Q: The target is a TIGR02391 family protein from Streptomyces: MIDEAETAKEGAVPRFAPAQMHPVVWTAAAAHWTTHQYRVAVREASEALTVHWKTKLGRHDVDDTPFWQQTLSSGAPEPGKPKLAWPGDPVAKTIRSMRGGLEPLGKALSYLATGLNLTVRNVTTHTRDELSEQEGMERLAAYSYFARLLDKCEVRRADESASVAGPPEATGHLPVR

The starting minibinder is: SDEEEELFEELIEEIEELIEKIEDEYPGATPNSPDFEEFIQLMIRELSKLMFKFSIELAELNS

Predicted complex (target, then binder):
Amino acid sequence: MIDEAETAKEGAVPRFAPAQMHPVVWTAAAAHWTTHQYRVAVREASEALTVHWKTKLGRHDVDDTPFWQQTLSSGAPEPGKPKLAWPGDPVAKTIRSMRGGLEPLGKALSYLATGLNLTVRNVTTHTRDELSEQEGMERLAAYSYFARLLDKCEVRRADESASVAGPPEATGHLPVR
Amino acid sequence: SDEEEELFEELIEEIEELIEKIEDEYPGATPNSPDFEEFIQLMIRELSKLMFKFSIELAELNS
Repeated sequence: MIDEAETAKEGAVPRFAPAQMHPVVWTAAAAHWTTHQYRVAVREASEALTVHWKTKLGRHDVDDTPFWQQTLSSGAPEPGKPKLAWPGDPVAKTIRSMRGGLEPLGKALSYLATGLNLTVRNVTTHTRDELSEQEGMERLAAYSYFARLLDKCEVRRADESASVAGPPEATGHLPVR
Repeated sequence: SDEEEELFEELIEEIEELIEKIEDEYPGATPNSPDFEEFIQLMIRELSKLMFKFSIELAELNS
């Protein structure tokens, strides 16, 4: 009796309850999950997370796979192509938050998105595309954790308003030389 | 926190190592190659398991 709570802590993997998932992930997955459509639930979560961030960053100009690779790549952002970076104090010179950037995360999200879109098989064998509940839970938990990590990132944008300090031009008119 | 930053750094390193290991097992895999489906399903499975493990570790830090 005394060991039940301790045994549950020690002997069982903590369950990732759907209500504790990131809201972007669970809102997209819930209807499919509760009807045992685990593959569809995971695919919808993946798409919703990508759309969520493409919308926040104004990146509907790019397909999902390159979106994640560009957004989580190292280096300075280009105009109209913001990037995410792990927050850190630049004065503190922390190498951990800036080492290699977030490129591994971007590759991971790109591979996950690619793989979830490749599950279409021959119609006669589509039943082999189903996920077990456990496999579905692992994938949703992964997306939930990705979503929480992305929320902690800072958005870095190129300075789009930077202009050469020159004579102002009249609106709509060519400059007179 | 320092513990969350250390866990995050460890996660990024493990993701990188996992991806490199699988890519080395399937050199030149592209969407049109014959081994791509096997490559990508292995990648999804292993990445999902790694992230799930770290999500548990993060939850324990915040409890």

A: All structures and effects on binding described here come from computation, not from laboratory measurement.

Q: What does E16N/F36L/S48T do? Binder E16 rests against target P104, F36 against target T114 and L118, and S48 against target R139.

A: It is predicted to diminish binding sharply, so the start remains the working design. The variant cannot be placed reliably on the target. The smaller leucine may cover less of the target's surface, but no single substitution can be blamed.

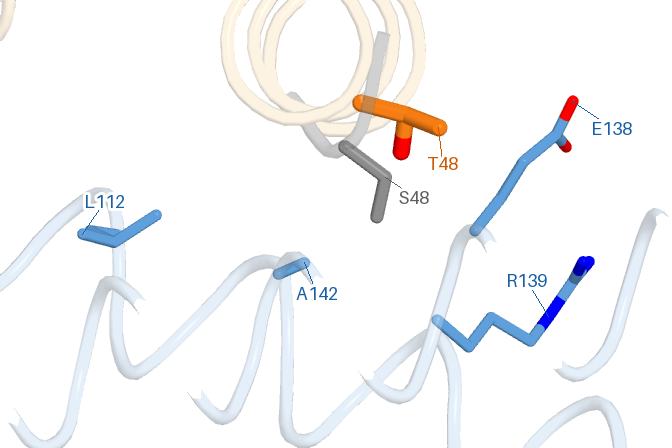
S48T near target L112, E138, R139 and A142, with the old side chain gray, the new one orange and target residues blue. Each close-up shows one of several predicted models, with close polar atoms joined by dashes; some don't hold up in repeat predictions, and the text doesn't count them.

Q: And E4V/F36A? Binder E4 forms a salt bridge with target K152, while F36 covers target T114 and L118.

A: This is a much poorer predicted binder. Neither new side chain keeps a lasting contact, and the binder shifts position. Losing a charge pair and an aromatic ring together probably loosens its hold.

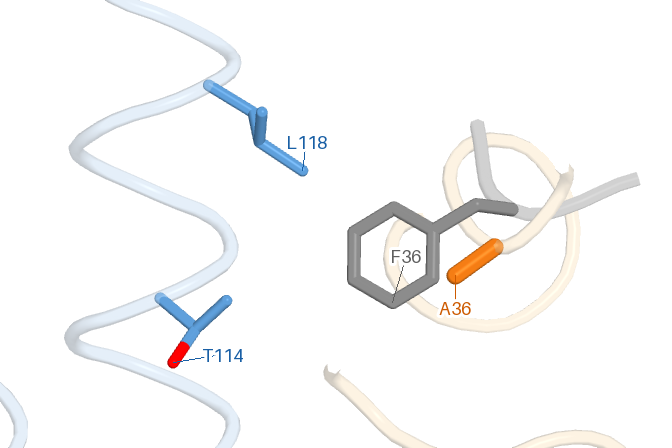
F36A beside target T114 and L118.

Q: What about F8Y/E13L/M43E? Binder F8 meets target W86, L102 and L149, E13 has no regular partner, and M43 lies against target Y111.

A: Predicted binding falls steeply, and no dependable complex emerges. One plausible cost is putting glutamate's charge where methionine offered the target's Y111 ring a nonpolar surface.

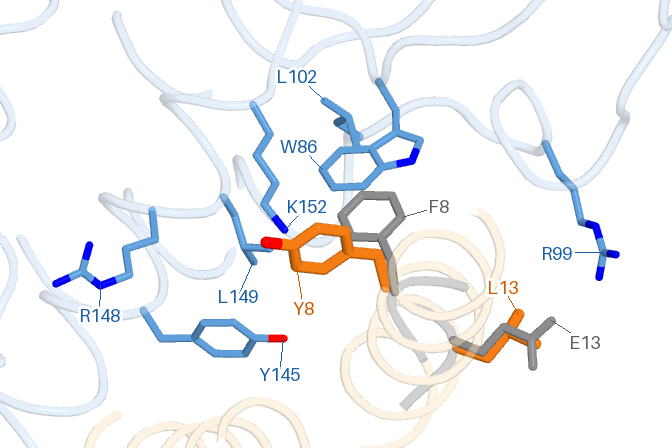
F8Y and E13L, overlaid on the earlier pose, with target W86, R99, L102 and L149.

Q: How does I44V/S48V fare? Binder I44 touches target L112, G115 and R139, and S48 touches target R139.

A: The pair is predicted to boost binding and becomes the working design. Binder V44 keeps only target L112, V48 reaches target E138 as well as R139, and binder I40 trades target G115 for L118. Trimming one side chain and enlarging its neighbour a turn away may seat the second helix more snugly.

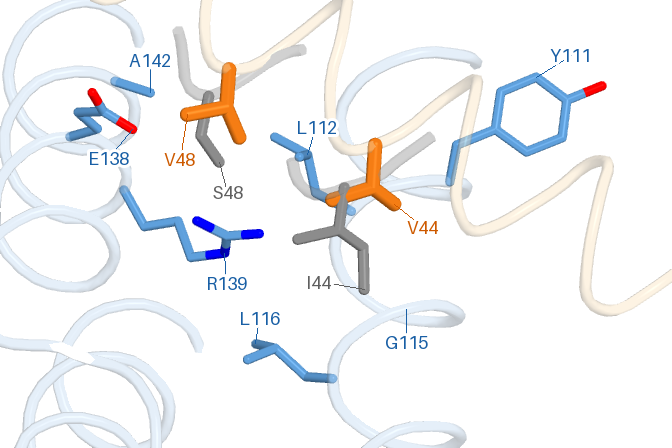
I44V and S48V among target L112, G115, E138 and R139.

Q: What happens with E4F/F39R/V48R? Binder E4 pairs with target K152, F39 leans on target Y111, and V48 meets target E138 and R139.

A: The result is a far poorer predicted binder, with no trustworthy placement. A salt bridge partner is removed and two nonpolar contacts become charged. Binder R48 could also crowd or repel target R139.

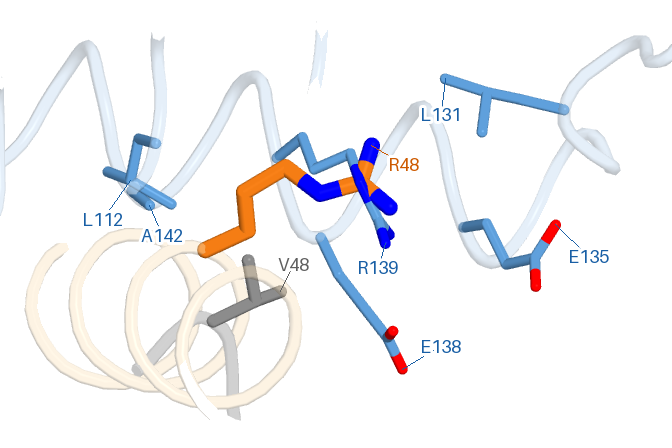
V48R, overlaid on the earlier pose, near target E135, E138 and R139.

Q: And I15A/E23R/F54Y? Binder I15 contacts target P104 and F54 contacts target Y145. Binder E23 makes a salt bridge with target K107 and a hydrogen bond to Y111.

A: These are predicted to diminish binding greatly, leaving the arrangement of the complex uncertain. Arginine would put a positive charge beside target K107, and alanine offers target P104 less surface, so either could contribute.

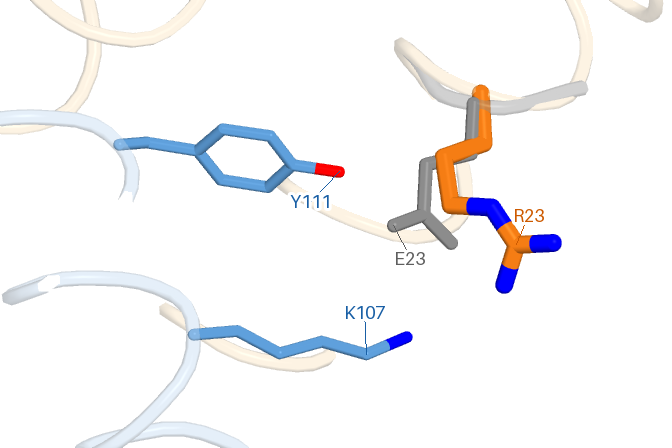
E23R, overlaid on the earlier pose, with target K107 and Y111.

Q: What does E13M/F36N/E37D change? Binder E13 has no consistent contact, F36 sits on target T114 and L118, and E37 only grazes target L118.

A: It makes a poorer predicted binder. Binder M13 and N36 hold no stable contacts, and D37 still only grazes L118. Binder P31 gains contacts with target S110, Y111 and T114, which apparently do not make up for the lost ring.

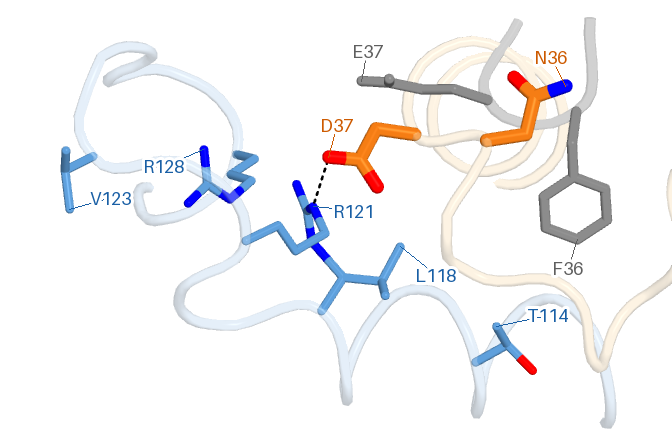
E37D and F36N near target T114, L118 and R121.

Q: How about E23W/V48S/L58M? Binder E23 engages target K107 and Y111, V48 touches target E138 and R139, and L58 touches target Y145.

A: Binding is predicted to diminish substantially. Binder W23 still hydrogen-bonds to Y111, and S48 and M58 retain their partners. However, the salt bridge to target K107 disappears, as does binder I19's contact with that lysine. Those losses may matter, along with giving up the valine.

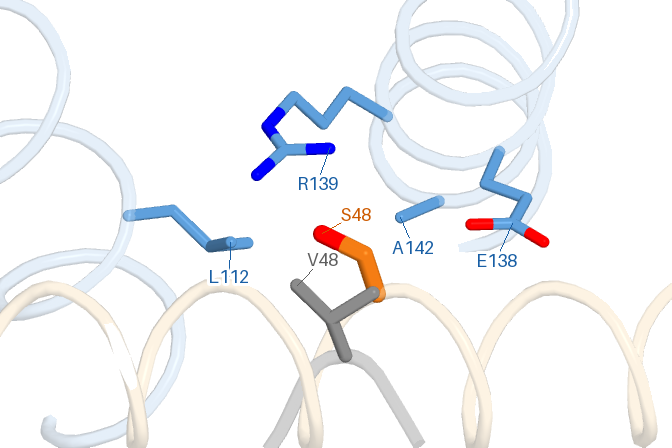
V48S beside target L112, E138, R139 and A142.

Q: What comes of E5L/F52Y? Binder E5 brushes target W86, and F52 lies against target M137, E138 and A141.

A: Predicted binding is essentially unchanged, and neither substitution is kept. Binder L5 settles against target W86, but Y52 only skims target P14 and A141, and binder F36 loses target L118. The gain and the losses may cancel.

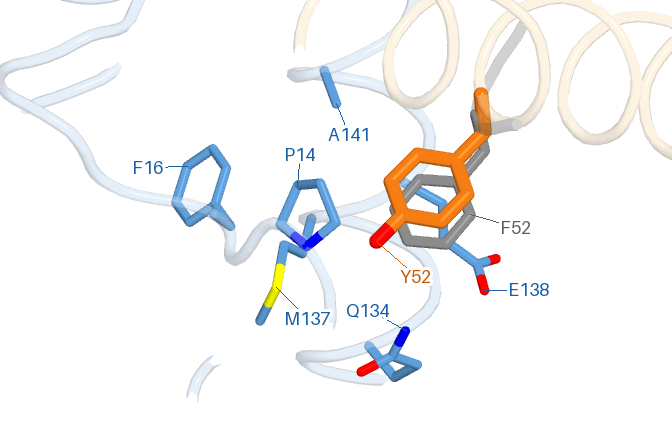
F52Y with target P14, M137, E138 and A141.

Q: And L47V/F54V? Binder L47 reaches target A108 and L112, while F54 rests on target Y145.

A: This variant is a much poorer predicted binder and finds no convincing position. Valine is nonpolar but shorter than either original residue, so it may leave gaps. Its branching near the backbone also suits helices less well than leucine does.

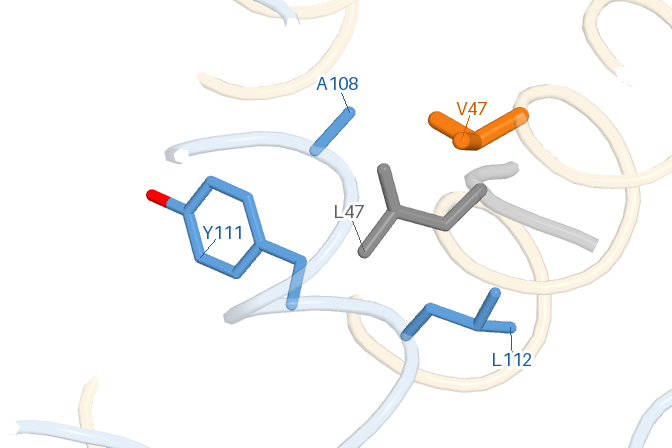
L47V facing target A108, Y111 and L112.

Q: What about E16D/E37I/A59V? Binder E16 touches target P104, E37 grazes target L118, and A59 has no regular partner.

A: Together they give a better predicted binder, which becomes the working design. Binder D16 keeps P104 and adds a salt bridge with target R99, V59 meets target F16, and I37 brushes target R121. Binder F36 loses target L118. The added charge pair and nonpolar contact may both help, though that bridge does not persist in later models.

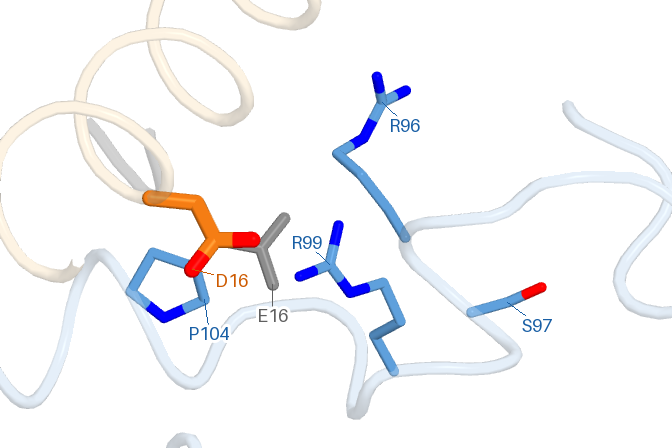
E16D near target R96, R99 and P104.

Q: How does I40W/M51Y fare? Binder I40 fits against target Y111, T114 and L118, and M51 against target A142, Y145 and F146.

A: It is predicted to diminish binding severely, with no reliable model of the complex. Both positions are already surrounded by target residues, so large, rigid rings probably lack room.

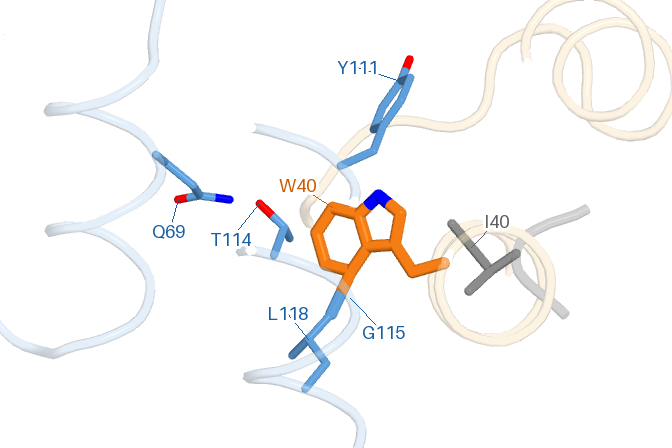
I40W among target Y111, T114, G115 and L118.

Q: What does F8D/E9A/F52Y do? Binder F8 contacts target W86, Y145, L149 and K152. Binder E9 touches and hydrogen-bonds to target W86 and pairs with R96, while F52 meets target E138 and A141.

A: The combination is predicted to boost binding and is carried forward as the working design. Binder D8 still touches target W86 and L149, hydrogen-bonds to Y145, and forms salt bridges with R148 and K152. Binder A9 only brushes target T94 and M98, while Y52 adds target F16.

Position 8 looks hydrophobic, but the two positive target residues nearby can reward an acid. That is a likely source of the gain, although no variant isolates it.

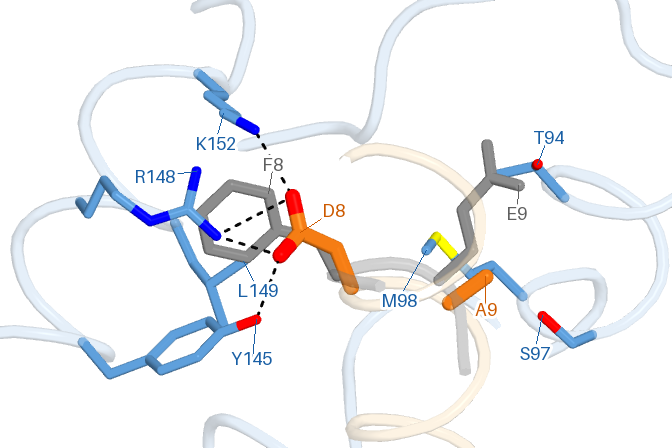
F8D and E9A with target T94, M98, Y145, R148 and K152.

Q: And L7A/D16Y/Y52E? Binder L7 skims target Y145, D16 touches target P104, and Y52 lies against target F16, E138 and A141.

A: Predicted binding drops heavily, and the binder's placement becomes doubtful. Glutamate at binder position 52 removes an aromatic surface and brings a negative charge near target E138, which may explain part of the decline.

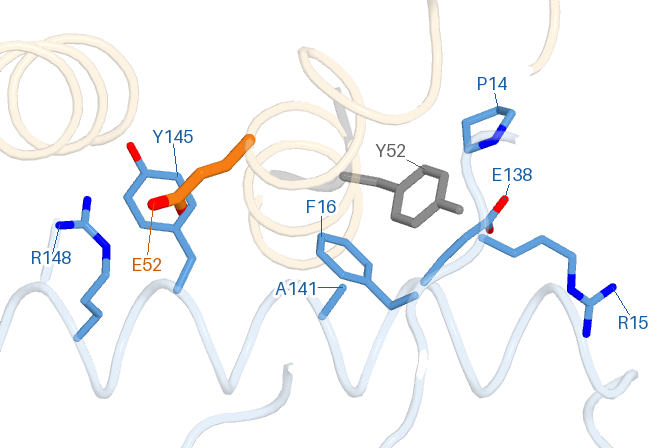
Y52E, overlaid on the earlier pose, near target F16, E138 and A141.

Q: What follows from E4D/E23K/L47D? Binder E4 pairs with target R148 and K152, E23 engages target K107 and Y111, and L47 touches target A108.

A: A far poorer predicted binder results, without a credible bound arrangement. Binder K23 would face the like charge of target K107, and D47 would bury an acid in a nonpolar patch. Both are plausible penalties.

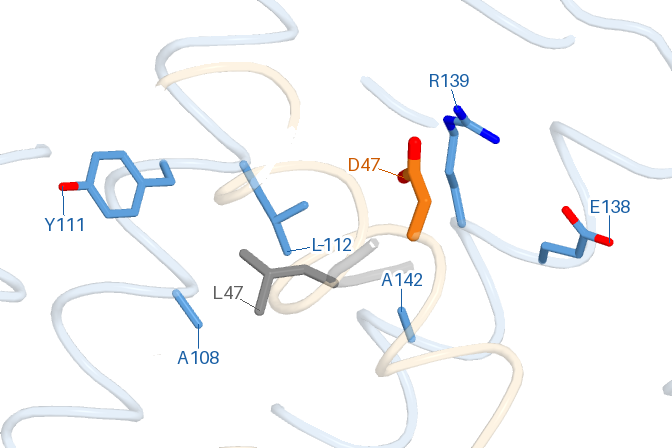
L47D, overlaid on the earlier pose, beside target A108, Y111 and L112.

Q: How about E5L/E13K/M51V? Binder E5 and E13 have no lasting contacts, while M51 nestles against target A142, Y145 and F146.

A: This is predicted to diminish binding considerably. Binder L5 just grazes target K152, K13 finds no partner, and V51 swaps target F146 for L112. The binder shifts, its I15 and D16 leaving target P104 and its D8 losing the bridge to target R148. Valine may be too short to hold methionine's place.

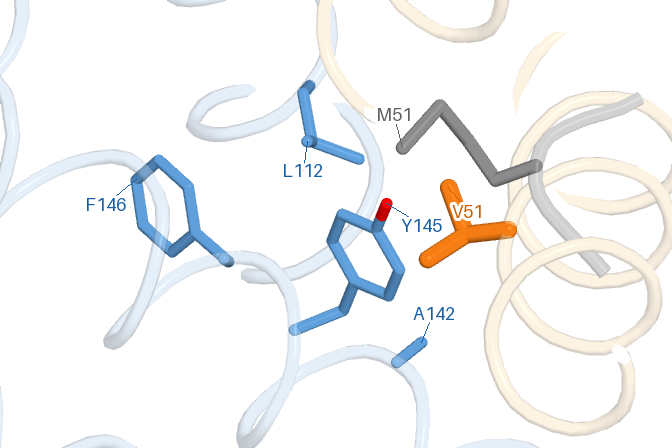
M51V among target L112, A142, Y145 and F146.

Q: And E4Q/E6K/D16K? Binder E4 bridges to target R148 and K152, E6 has no regular partner, and D16 touches target P104.

A: Predicted binding stays about level, so the working design stands. Binder Q4 only brushes K152, K6 makes no stable contact, and K16 keeps P104. Binder D8 also loses its bridge to target R148. The contacts do not explain why these losses cost so little.

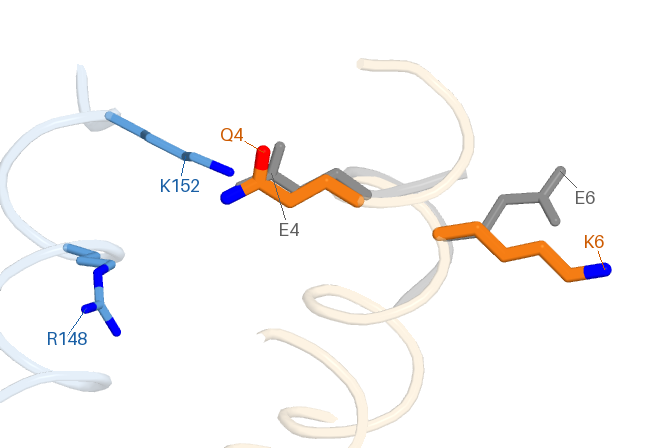
E4Q and E6K with target R148 and K152.

Q: Which design is best overall?

A: The one carrying F8D/E9A/E16D/E37I/I44V/S48V/F52Y/A59V, a far better predicted binder than the start, with a confidently modelled interface: SDEEEELDAELIEEIDELIEKIEDEYPGATPNSPDFIEFIQLMVRELVKLMYKFSIELVELNS

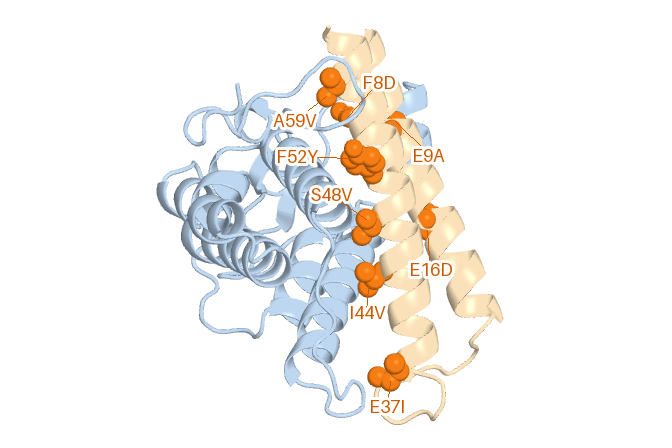
The whole final complex, with the target pale blue, the binder pale orange and side chains that differ from the start as orange spheres.

Q: What does this target want from a binder?

A: The predictions favor two helices with a closely fitted nonpolar face and well-placed acids, though every variant combines substitutions, so individual preferences are inferred.

On the first helix, binder L11, I12, I15 and I19 cover target Y145, P104 and A108. Binder D8 suits target R148 and K152, and E23 suits target K107 and Y111. Every variant replacing E23 fares much worse, whereas the acids at binder positions 4 and 16 appear dispensable in at least one combination.

On the second helix, the models favor aromatic rings at binder positions 36, 39, 52 and 54, facing target L118, Y111, F16 and Y145 respectively. They favor medium-sized nonpolar side chains at binder I40, M43, L47 and M51, and compact valines at 44, 48 and 59.

The changes to avoid, on these predictions, are charges in that nonpolar face, a positive residue opposite target K107, bulky rings at binder positions 40 and 51, and smaller side chains at 36, 47, 51 and 54.